Scientist: How does the starting design, a 70-residue minibinder, sit on its target, a GST C-terminal domain-containing protein from Alphaproteobacteria?

Target: MNNGVYRAGFATTQQAYEDAFDQLFDALDTLEARLGRSRYLLGDRVTEADWRLFTTLVRFDAVYHGHFKTNLHRIEDYPNLSNYVRDLYQVAGVAETVSLWHIKQHYYVSQRTINPTQIVPKGGEPDFARAHDRDHVTLRAAG

Starting design: GDDDFFSEERRFFLKTAQAAAKAYLEHGDEGRELFEIVLPLIKAFFAIMGSPEEFAELLEEIEEFIKENQ

Computed backbone of the complex, before any changes:
């Protein structure tokens, strides 16, 4: 019994990663399409759901892409998701809460099981302050 | 240290799942659709982080929350 469990766990590590990778990008693709027809996740008004997803999206290109090997796309490669992040980042008071330096230090320096060299990648930092196109999405989101 | 990587990330993902569950309960079909997108996204992150068991525990909590508030 224990040998079978050990072999199954060892054999599924790569497959589990690849399955999760595919599920992750399927979900991002679906979110991308939704944000093409809706300014925010639940309509024209910001809700708690937007702010919770924002915490994941701001970390994606700087950390998750490299650190967790979720490297098919960056959020910057998604027109709607990247503009959505910039829209939320530019709400008054939000930019002050985001430090990519501290975020990258937390993951790459502190999580030595994944990153034993503790080297922090120099890149992967989107410019969240550049202009976005979200104020007109509802008018354009016919299909 | 290294082993604390799960504590903050788990908290972020748990709160995201809770917000999606709340959307399911309060925002009709749009909330249900959002929940059905967000939950697999979170599941994928837990699997990538090597913690599928913690997602299973999160899922039980979220399903119970939804059942109790329908």
């Amino acid at each position: 019994m224990n040998n079978g469990v050990y072999r199954a766990g060892f054999a599924t590590t790569q497959q589990a990663y690849e399955d999760a990778f595919d599920q992750l990008f399927d979900a991002l693709d679906t979110l991308e399409a939704r944000l093409g027809r809706s300014r925010y996740l639940l309509g024209d008004r910001v809700t708690e759901a937007d702010w919770r997803l924002f915490t994941t999206l701001v970390r994606f290109d700087a950390v998750y892409h490299g650190h967790f090997k979720t490297n098919l796309h960056r959020i910057e490669d998604y027109p709607n998701l990247s503009n959505y992040v910039r829209d939320l980042y530019q709400v008054a008071g939000v930019a002050e809460t985001v430090s990519l330096w501290h975020i990258k230090q937390h993951y790459y320096v502190s999580q030595r099981t994944i990153n034993p060299t503790q080297i922090v990648p120099k890149g992967g930092e989107p410019d969240f302050a550049r202009a976005h196109d979200r104020d007109h999405v509802t008018l354009r989101a016919a299909g | 240290g290294d082993d604390d990587f799960f504590s903050e990330e788990r908290r972020f993902f748990l709160k995201t799942a809770q917000a999606a569950a709340k959307a399911y309960l309060e925002h009709g079909d749009e909330g249900r659709e959002l929940f059905e997108i967000v939950l697999p996204l979170i599941k994928a992150f837990f699997a990538i982080m090597g913690s599928p068991e913690e997602f299973a525990e999160l899922l039980e909590e979220i399903e119970e929350f939804i059942k109790e508030n329908q």

Colleague: The structures and effects here are a model's predictions, unverified by measurement. Binder helix 1 runs from the target's Phe68 and Tyr107 past Arg52 to Leu42. Helix 2 lays mostly hydrophobic side chains against the target's Leu41, Ala27, Leu24 and Phe68. This design is our first reference.

Scientist: Should H27Y be avoided?

Colleague: Yes, predicted binding drops sharply. Either ring rests on target Leu42, but farther along helix 1, Phe12 leaves target Arg59 and Thr16 loses its hydrogen bond to the backbone of target Arg52. The local contact doesn't explain the drop.

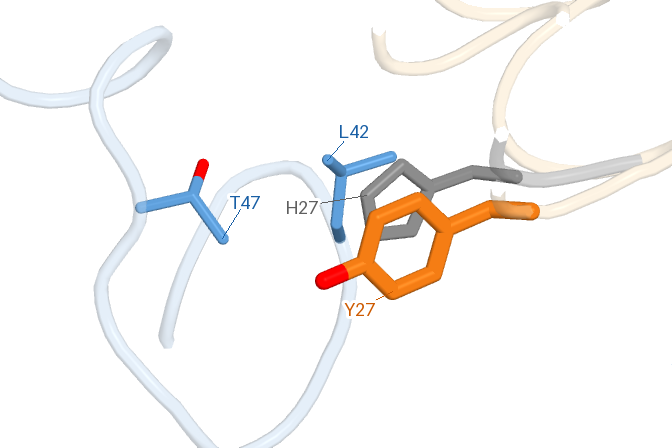
H27Y beside target Leu42 and Thr47, with the old side chain gray, the new one orange and target residues blue. Only one of the repeated predictions is pictured each time, with dashes for its possible hydrogen bonds; some don't hold up in repeat predictions, and the text doesn't count them.

Scientist: Does F13W/K15E/L34M/F45L bind more tightly or more loosely than the reference?

Colleague: Far more loosely, the model says. Binder Glu15 replaces a like-charge pairing with a salt bridge to target Arg52, Trp13 settles against target Thr56 and Tyr64, and Met34 reaches target Ala49. Binder Leu45, however, keeps only target Leu24, giving up Thr56, Phe60 and Tyr64. No single change can be blamed.

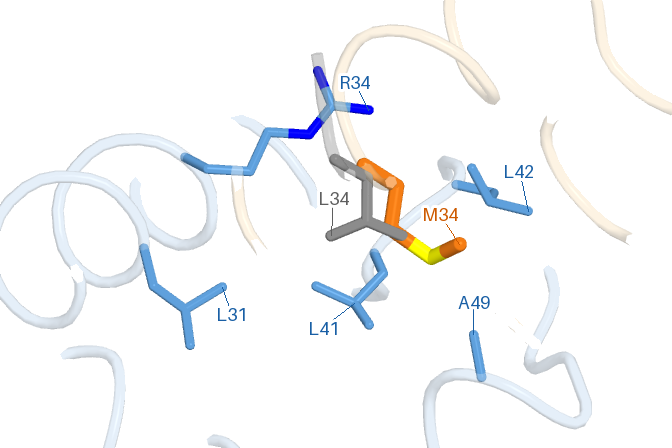
L34M among target Leu41, Leu42 and Ala49.

Scientist: I'd welcome your opinion on whether T16Q pushes affinity up or down.

Colleague: Far down, by prediction. Threonine nestles against target Arg52, whereas glutamine only grazes it, and binder Ala19 loses that arginine too. A longer side chain may fit poorly here.

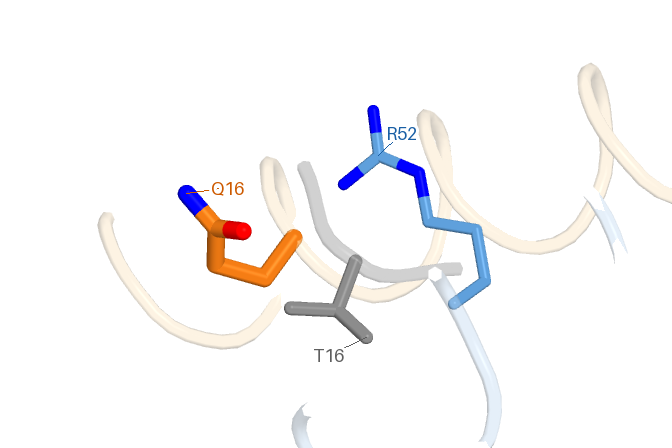
T16Q near target Arg52, with the old binder laid onto the new pose.

Scientist: Rate E8L/E9M/F13M/I37L as positive, negative or null for affinity.

Colleague: Strongly negative, as modelled. The mutant has no reliable placement, so its contacts are unknown. One possible cost is that methionine cannot reproduce binder Glu9's hydrogen bonds to target His106 and Tyr107.

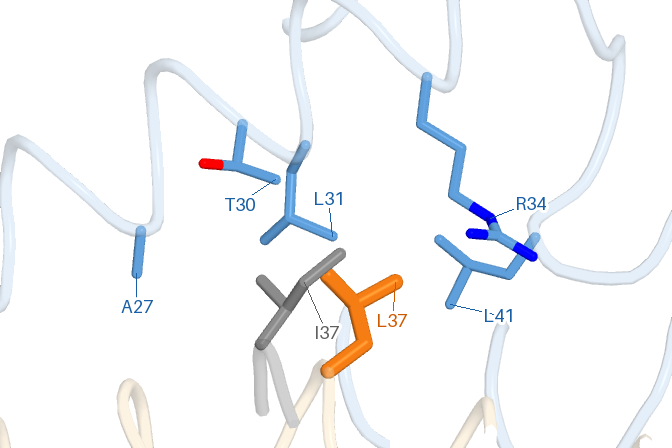
I37L near target Ala27, Thr30 and Leu31.

Scientist: Does I37T compromise recognition of the target?

Colleague: No, predicted recognition is about the same, and the reference stays. Like isoleucine, threonine at this helix 2 position meets target Ala27, Thr30 and Leu31. Both branch close to the backbone, so shape may matter more than polarity.

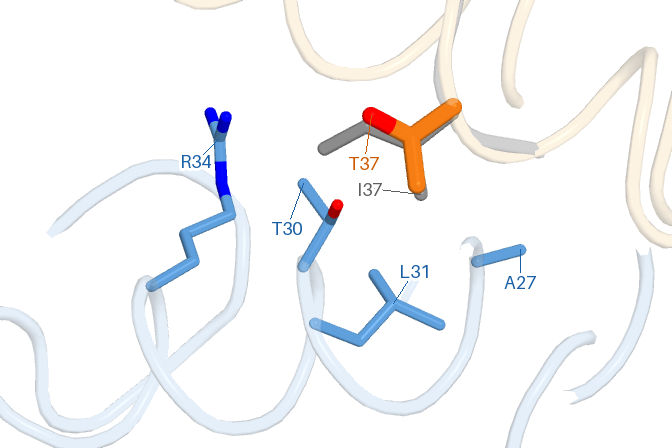
I37T beside target Ala27, Thr30, Leu31 and Arg34.

Scientist: Should T16E/H27Y/F35L/I48L be avoided?

Colleague: Yes, computed binding drops, though less than with H27Y alone. Binder Glu16 forms a salt bridge with target Arg52, which binder Lys15 leaves. Binder Tyr27 and Leu48 add target Thr47 and Tyr17, respectively, while position 35 still has no lasting contact. These contacts don't readily explain the decline.

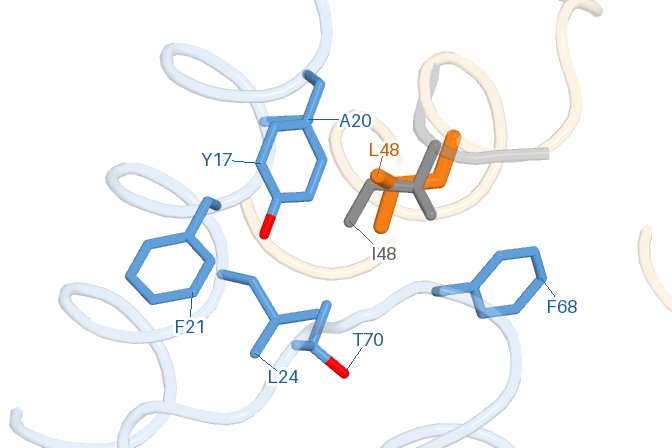
I48L among target Tyr17, Ala20 and Phe68.

Scientist: Would K15Y/K22Y/E30W/F45V bind more tightly or more loosely?

Colleague: Much more loosely is the prediction, and the model cannot place it with confidence. Bulky aromatics replace charged residues near target Arg52, Glu48 and Arg34, while valine shrinks the side chain facing target Leu24 and Tyr64. Any of these could contribute.

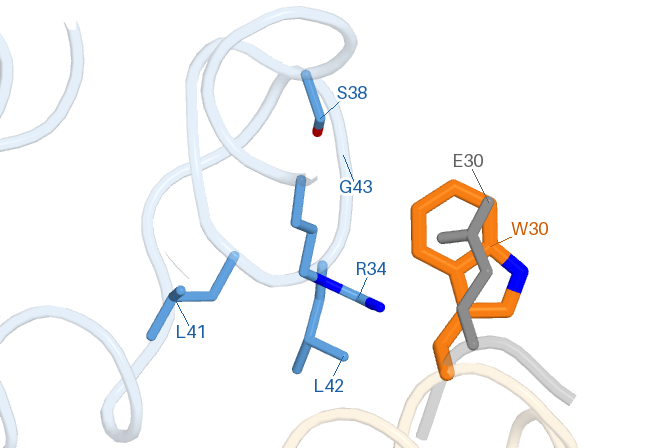
E30W near target Arg34, Leu41 and Leu42, with the mutant laid onto the reference pose.

Scientist: Does E8N/T16E/E30Y/L34Y push affinity up or down?

Colleague: Expected affinity goes far down, with no trustworthy arrangement to inspect. Tyrosines at binder positions 30 and 34, a helical turn apart, might crowd the surface around target Arg34 and Leu41, but the other changes could matter too.

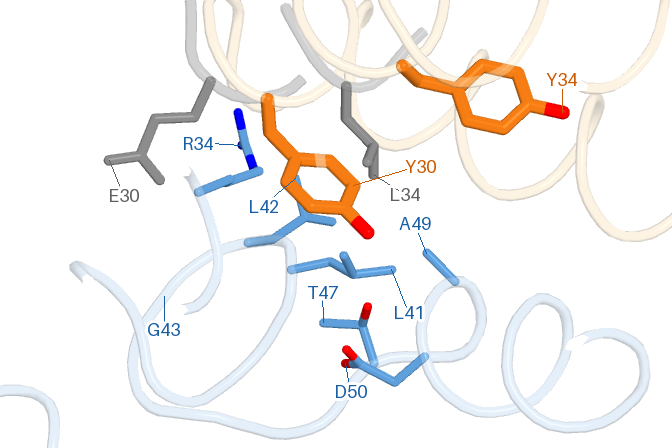
L34Y and E30Y near target Arg34, Leu41 and Leu42, with the mutant laid onto the reference pose.

Scientist: How would you rate L34W: positive, negative or null?

Colleague: Very negative for predicted affinity. Leucine in helix 2 lies against target Leu41 and Leu42. Tryptophan keeps Leu41 and trades Leu42 for target Leu31, Ala49 and Leu53, while binder Ala19 loses target Ala49. I infer that the large ring disturbs how the helices sit, despite its wider reach.

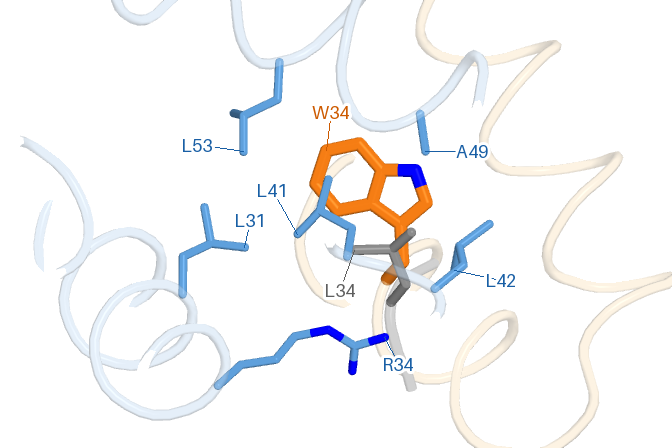
L34W among target Leu31, Leu41, Leu42, Ala49 and Leu53.

Scientist: Does F5Y/E8R/A19G/A23L compromise recognition?

Colleague: Yes, severely in the model, which finds no dependable binding position. In the reference, binder Phe5 meets target Phe68, Gln111 and Ile114, and both alanines lie against the target. Glycine might loosen helix 1, or leucine might crowd target Leu42, but neither is tested alone.

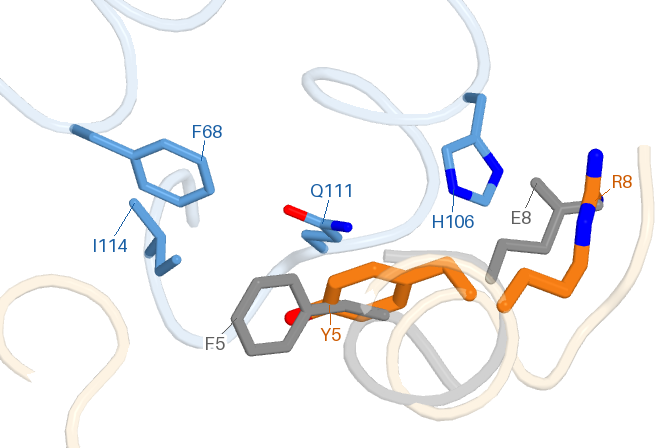
F5Y and E8R near target Phe68, His106, Gln111 and Ile114, with the mutant laid onto the reference pose.

Scientist: Should F13Y/E30D/F45L/I48L be avoided?

Colleague: No, it boosts predicted binding and becomes the reference. Where binder Phe13 only brushes the target, Tyr13 rests on target Thr56 and hydrogen-bonds to target Tyr64, a pairing that suits its added hydroxyl. Binder Asp30 keeps the backbone hydrogen bond to target Arg34 and adds a salt bridge. Binder Leu45 retains target Leu24 and Tyr64 but releases Thr56 and Phe60, while binder Leu48 adds target Tyr17 and Thr70. The credit belongs to the set. Binder Thr16 loses its hydrogen bond to target Arg52, so that bond appears dispensable.

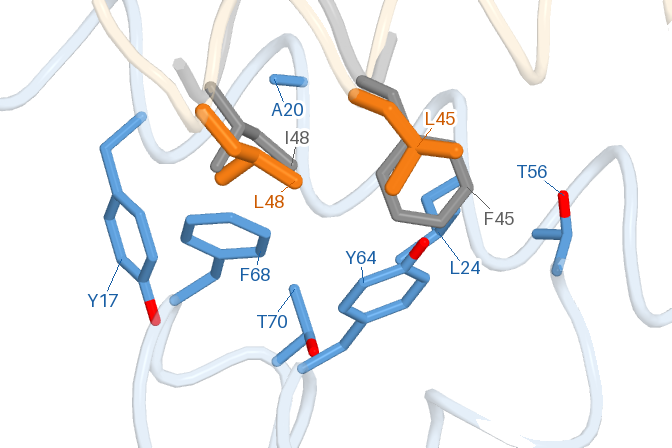
I48L and F45L among target Tyr17, Leu24, Tyr64, Phe68 and Thr70.

Scientist: Does K15T/A19S/L34T/A44S bind more tightly or more loosely than this new reference?

Colleague: Far more loosely, by prediction, and its placement is uncertain. Binder Ala19, Leu34 and Ala44 offer nonpolar surfaces to target residues including Ala49, Leu41 and Leu24. Burying hydroxyls there may be costly, though binder Lys15, beside target Arg52, changes as well.

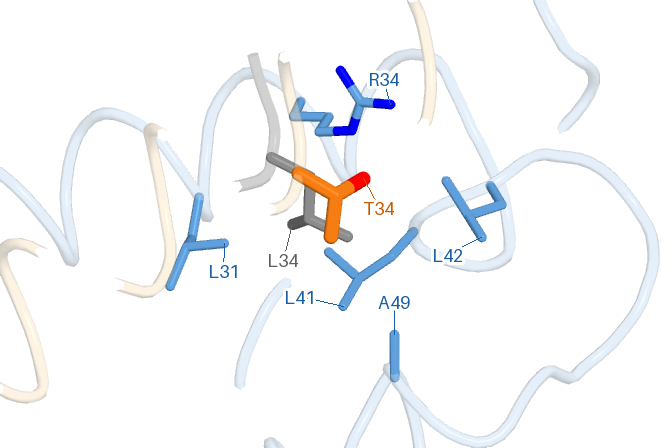
L34T near target Leu31, Leu41 and Leu42.

Scientist: Which way does D2E/E9R/A19G/M49P push affinity?

Colleague: Steeply down, as computed. Binder Arg9 loses glutamate's hydrogen bonds to target His106 and Tyr107, and Gly19 scarcely reaches target Arg52. Binder Pro49 exchanges target Phe68 and Gln111 for Ile114 and may distort helix 2. Position 2 stays peripheral, and binder Tyr13 loses its hydrogen bond. The damage may have several sources.

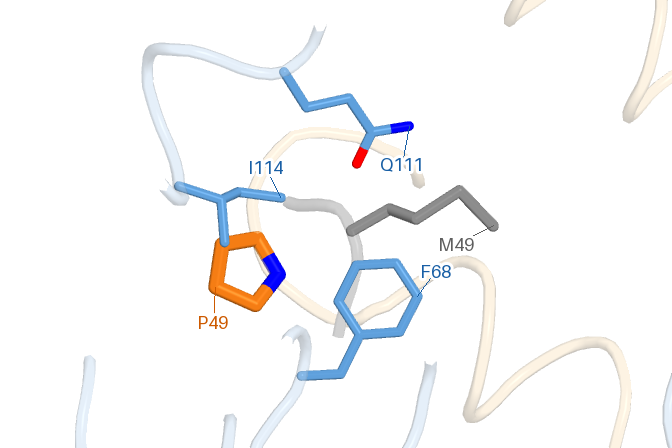
M49P near target Phe68, Gln111 and Ile114.

Scientist: Rate Y13W/T16E/H27Y/A44N as positive, negative or null.

Colleague: Strongly negative for modelled affinity. Binder Trp13 gives up tyrosine's close fit with target Thr56 and its hydrogen bond to target Tyr64. Binder Glu16 pairs with target Arg52, Tyr27 adds target Thr47, and Asn44 hydrogen-bonds to target Gln23 but leaves Leu24. The new polar bonds apparently cannot make up for what is lost.

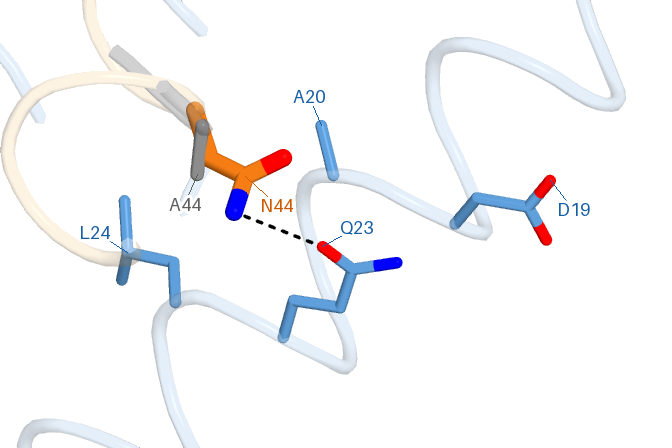
A44N beside target Ala20, Gln23 and Leu24.

Scientist: Does T16Q compromise recognition when made in the current reference?

Colleague: Yes, predicted recognition suffers greatly again. The binder sits differently, with its Gln16 against target Leu42 instead of Arg52. This reference already lacks threonine's hydrogen bond, so size or shape is the likelier cause.

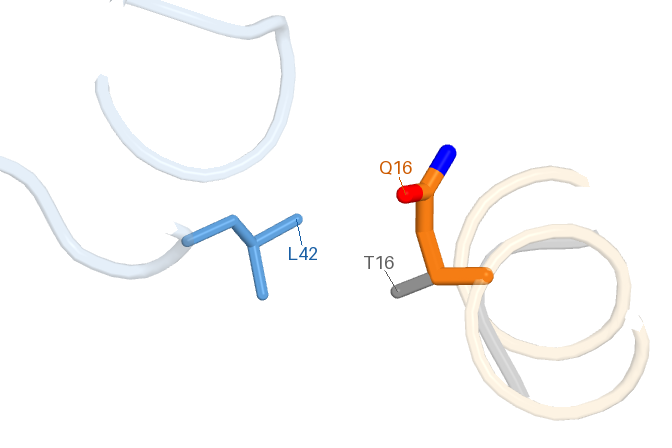
T16Q near target Leu42, with the old binder laid onto the new pose.

Scientist: Should E54L be avoided?

Colleague: No, expected binding improves, and this mutant becomes the reference. Position 54 is in helix 3, where neither glutamate nor leucine keeps contact with the target. Elsewhere, binder Glu8 gains a hydrogen bond to target His106 and Glu9 a salt bridge to target Arg59, while binder Ala19 loses target Ala49. The effect is presumably indirect, perhaps through the binder's own packing, but the contacts don't show how.

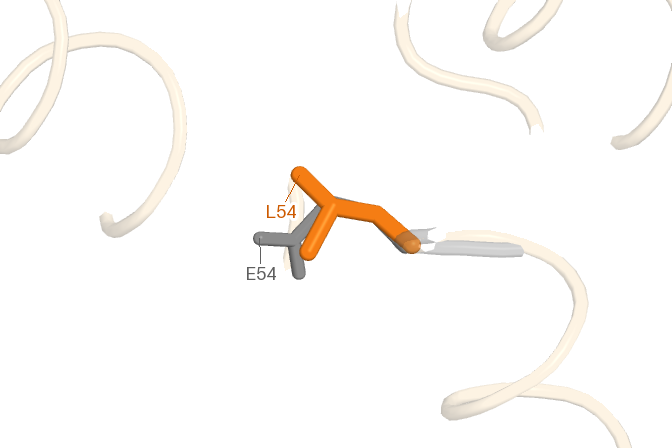
E54L, with no target residue close enough to be drawn.

Scientist: Would E9V/K15R/G31Y/L34Y bind more tightly or more loosely than that?

Colleague: Far more loosely, the model suggests, without settling on a complex. Valine cannot make binder Glu9's polar bonds to target Arg59, His106 and Tyr107, and the tyrosines add bulk near target Leu42. Either could hurt.

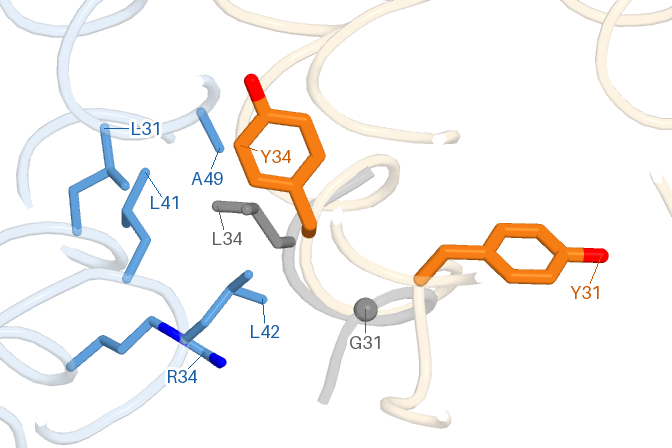
L34Y and G31Y near target Arg34, Leu41 and Leu42.

Scientist: In your opinion, does T16Y move affinity up or down?

Colleague: Down a long way, in the prediction. Tyrosine keeps target Arg52 and adds Leu53, but binder Glu9 loses its salt bridge and Tyr13 comes off target Thr56. As with glutamine, a larger residue seems to unsettle helix 1.

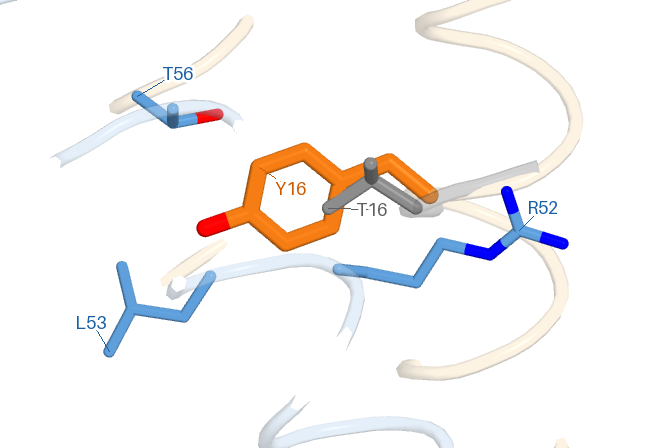
T16Y beside target Arg52, Leu53 and Thr56.

Scientist: Is P40K positive, negative or null for affinity?

Colleague: Null, most likely, in the model, so the reference stays. Lysine in helix 2 keeps proline's contact with target Gln23, adds Ala27 and forms a salt bridge with target Asp26. Meanwhile, binder Glu33 loses its bridge to target Arg34 and binder Leu41 leaves target Ala27, so gains and losses may cancel.

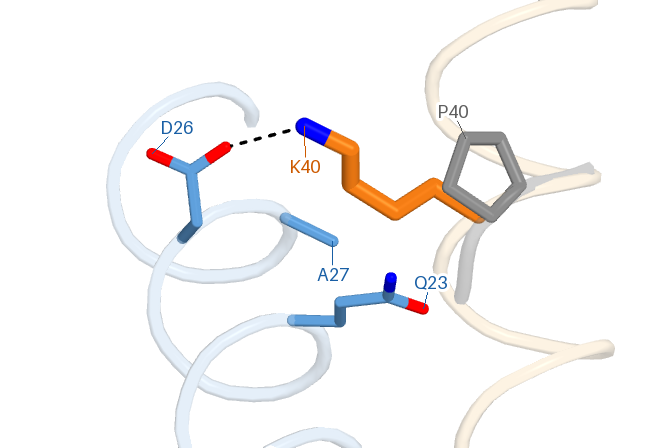
P40K beside target Gln23, Asp26 and Ala27.

Scientist: Which design is best overall?

Colleague: The one carrying F13Y/E30D/F45L/I48L/E54L, which is predicted to bind far better than the start.

Final design: GDDDFFSEERRFYLKTAQAAAKAYLEHGDDGRELFEIVLPLIKALFALMGSPELFAELLEEIEEFIKENQ

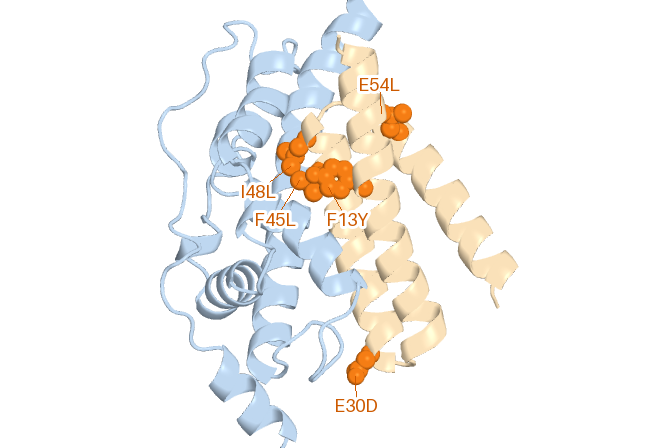
The final complex, with the target pale blue, the binder pale orange and side chains that differ from the start as orange spheres.

Scientist: What does this target want from a binder?

Colleague: On helix 1, the predictions favor aromatics mixed with acids: Phe5 against target Tyr107, Phe12 against target Thr55 and Arg59, and Tyr13 bonded to target Tyr64. Binder Glu8 and Glu9 supply polar partners for the target's patch of Arg59, His106 and Tyr107. Small residues, the binder's Thr16, Ala19 and Ala23, suit the stretch across target Arg52 and Leu42.

On helix 2, they favor acidic Asp30 and Glu33 beside target Arg34, then an aliphatic face of binder Leu34, Ile37, Leu41, Ala44, Leu45, Leu48 and Met49, running from target Leu42 to Phe68. Threonine at 37 and lysine at 40 are tolerated, and leucine is preferred to glutamate at 54, away from the interface.

They argue against larger residues at binder position 16, tyrosine at 27 and tryptophan at 34, each harmful alone. Replacing binder Glu9 or Ala19 also looks risky, though that evidence comes only from combined changes. An added contact or salt bridge seems of little use if it disturbs the fit of the helices.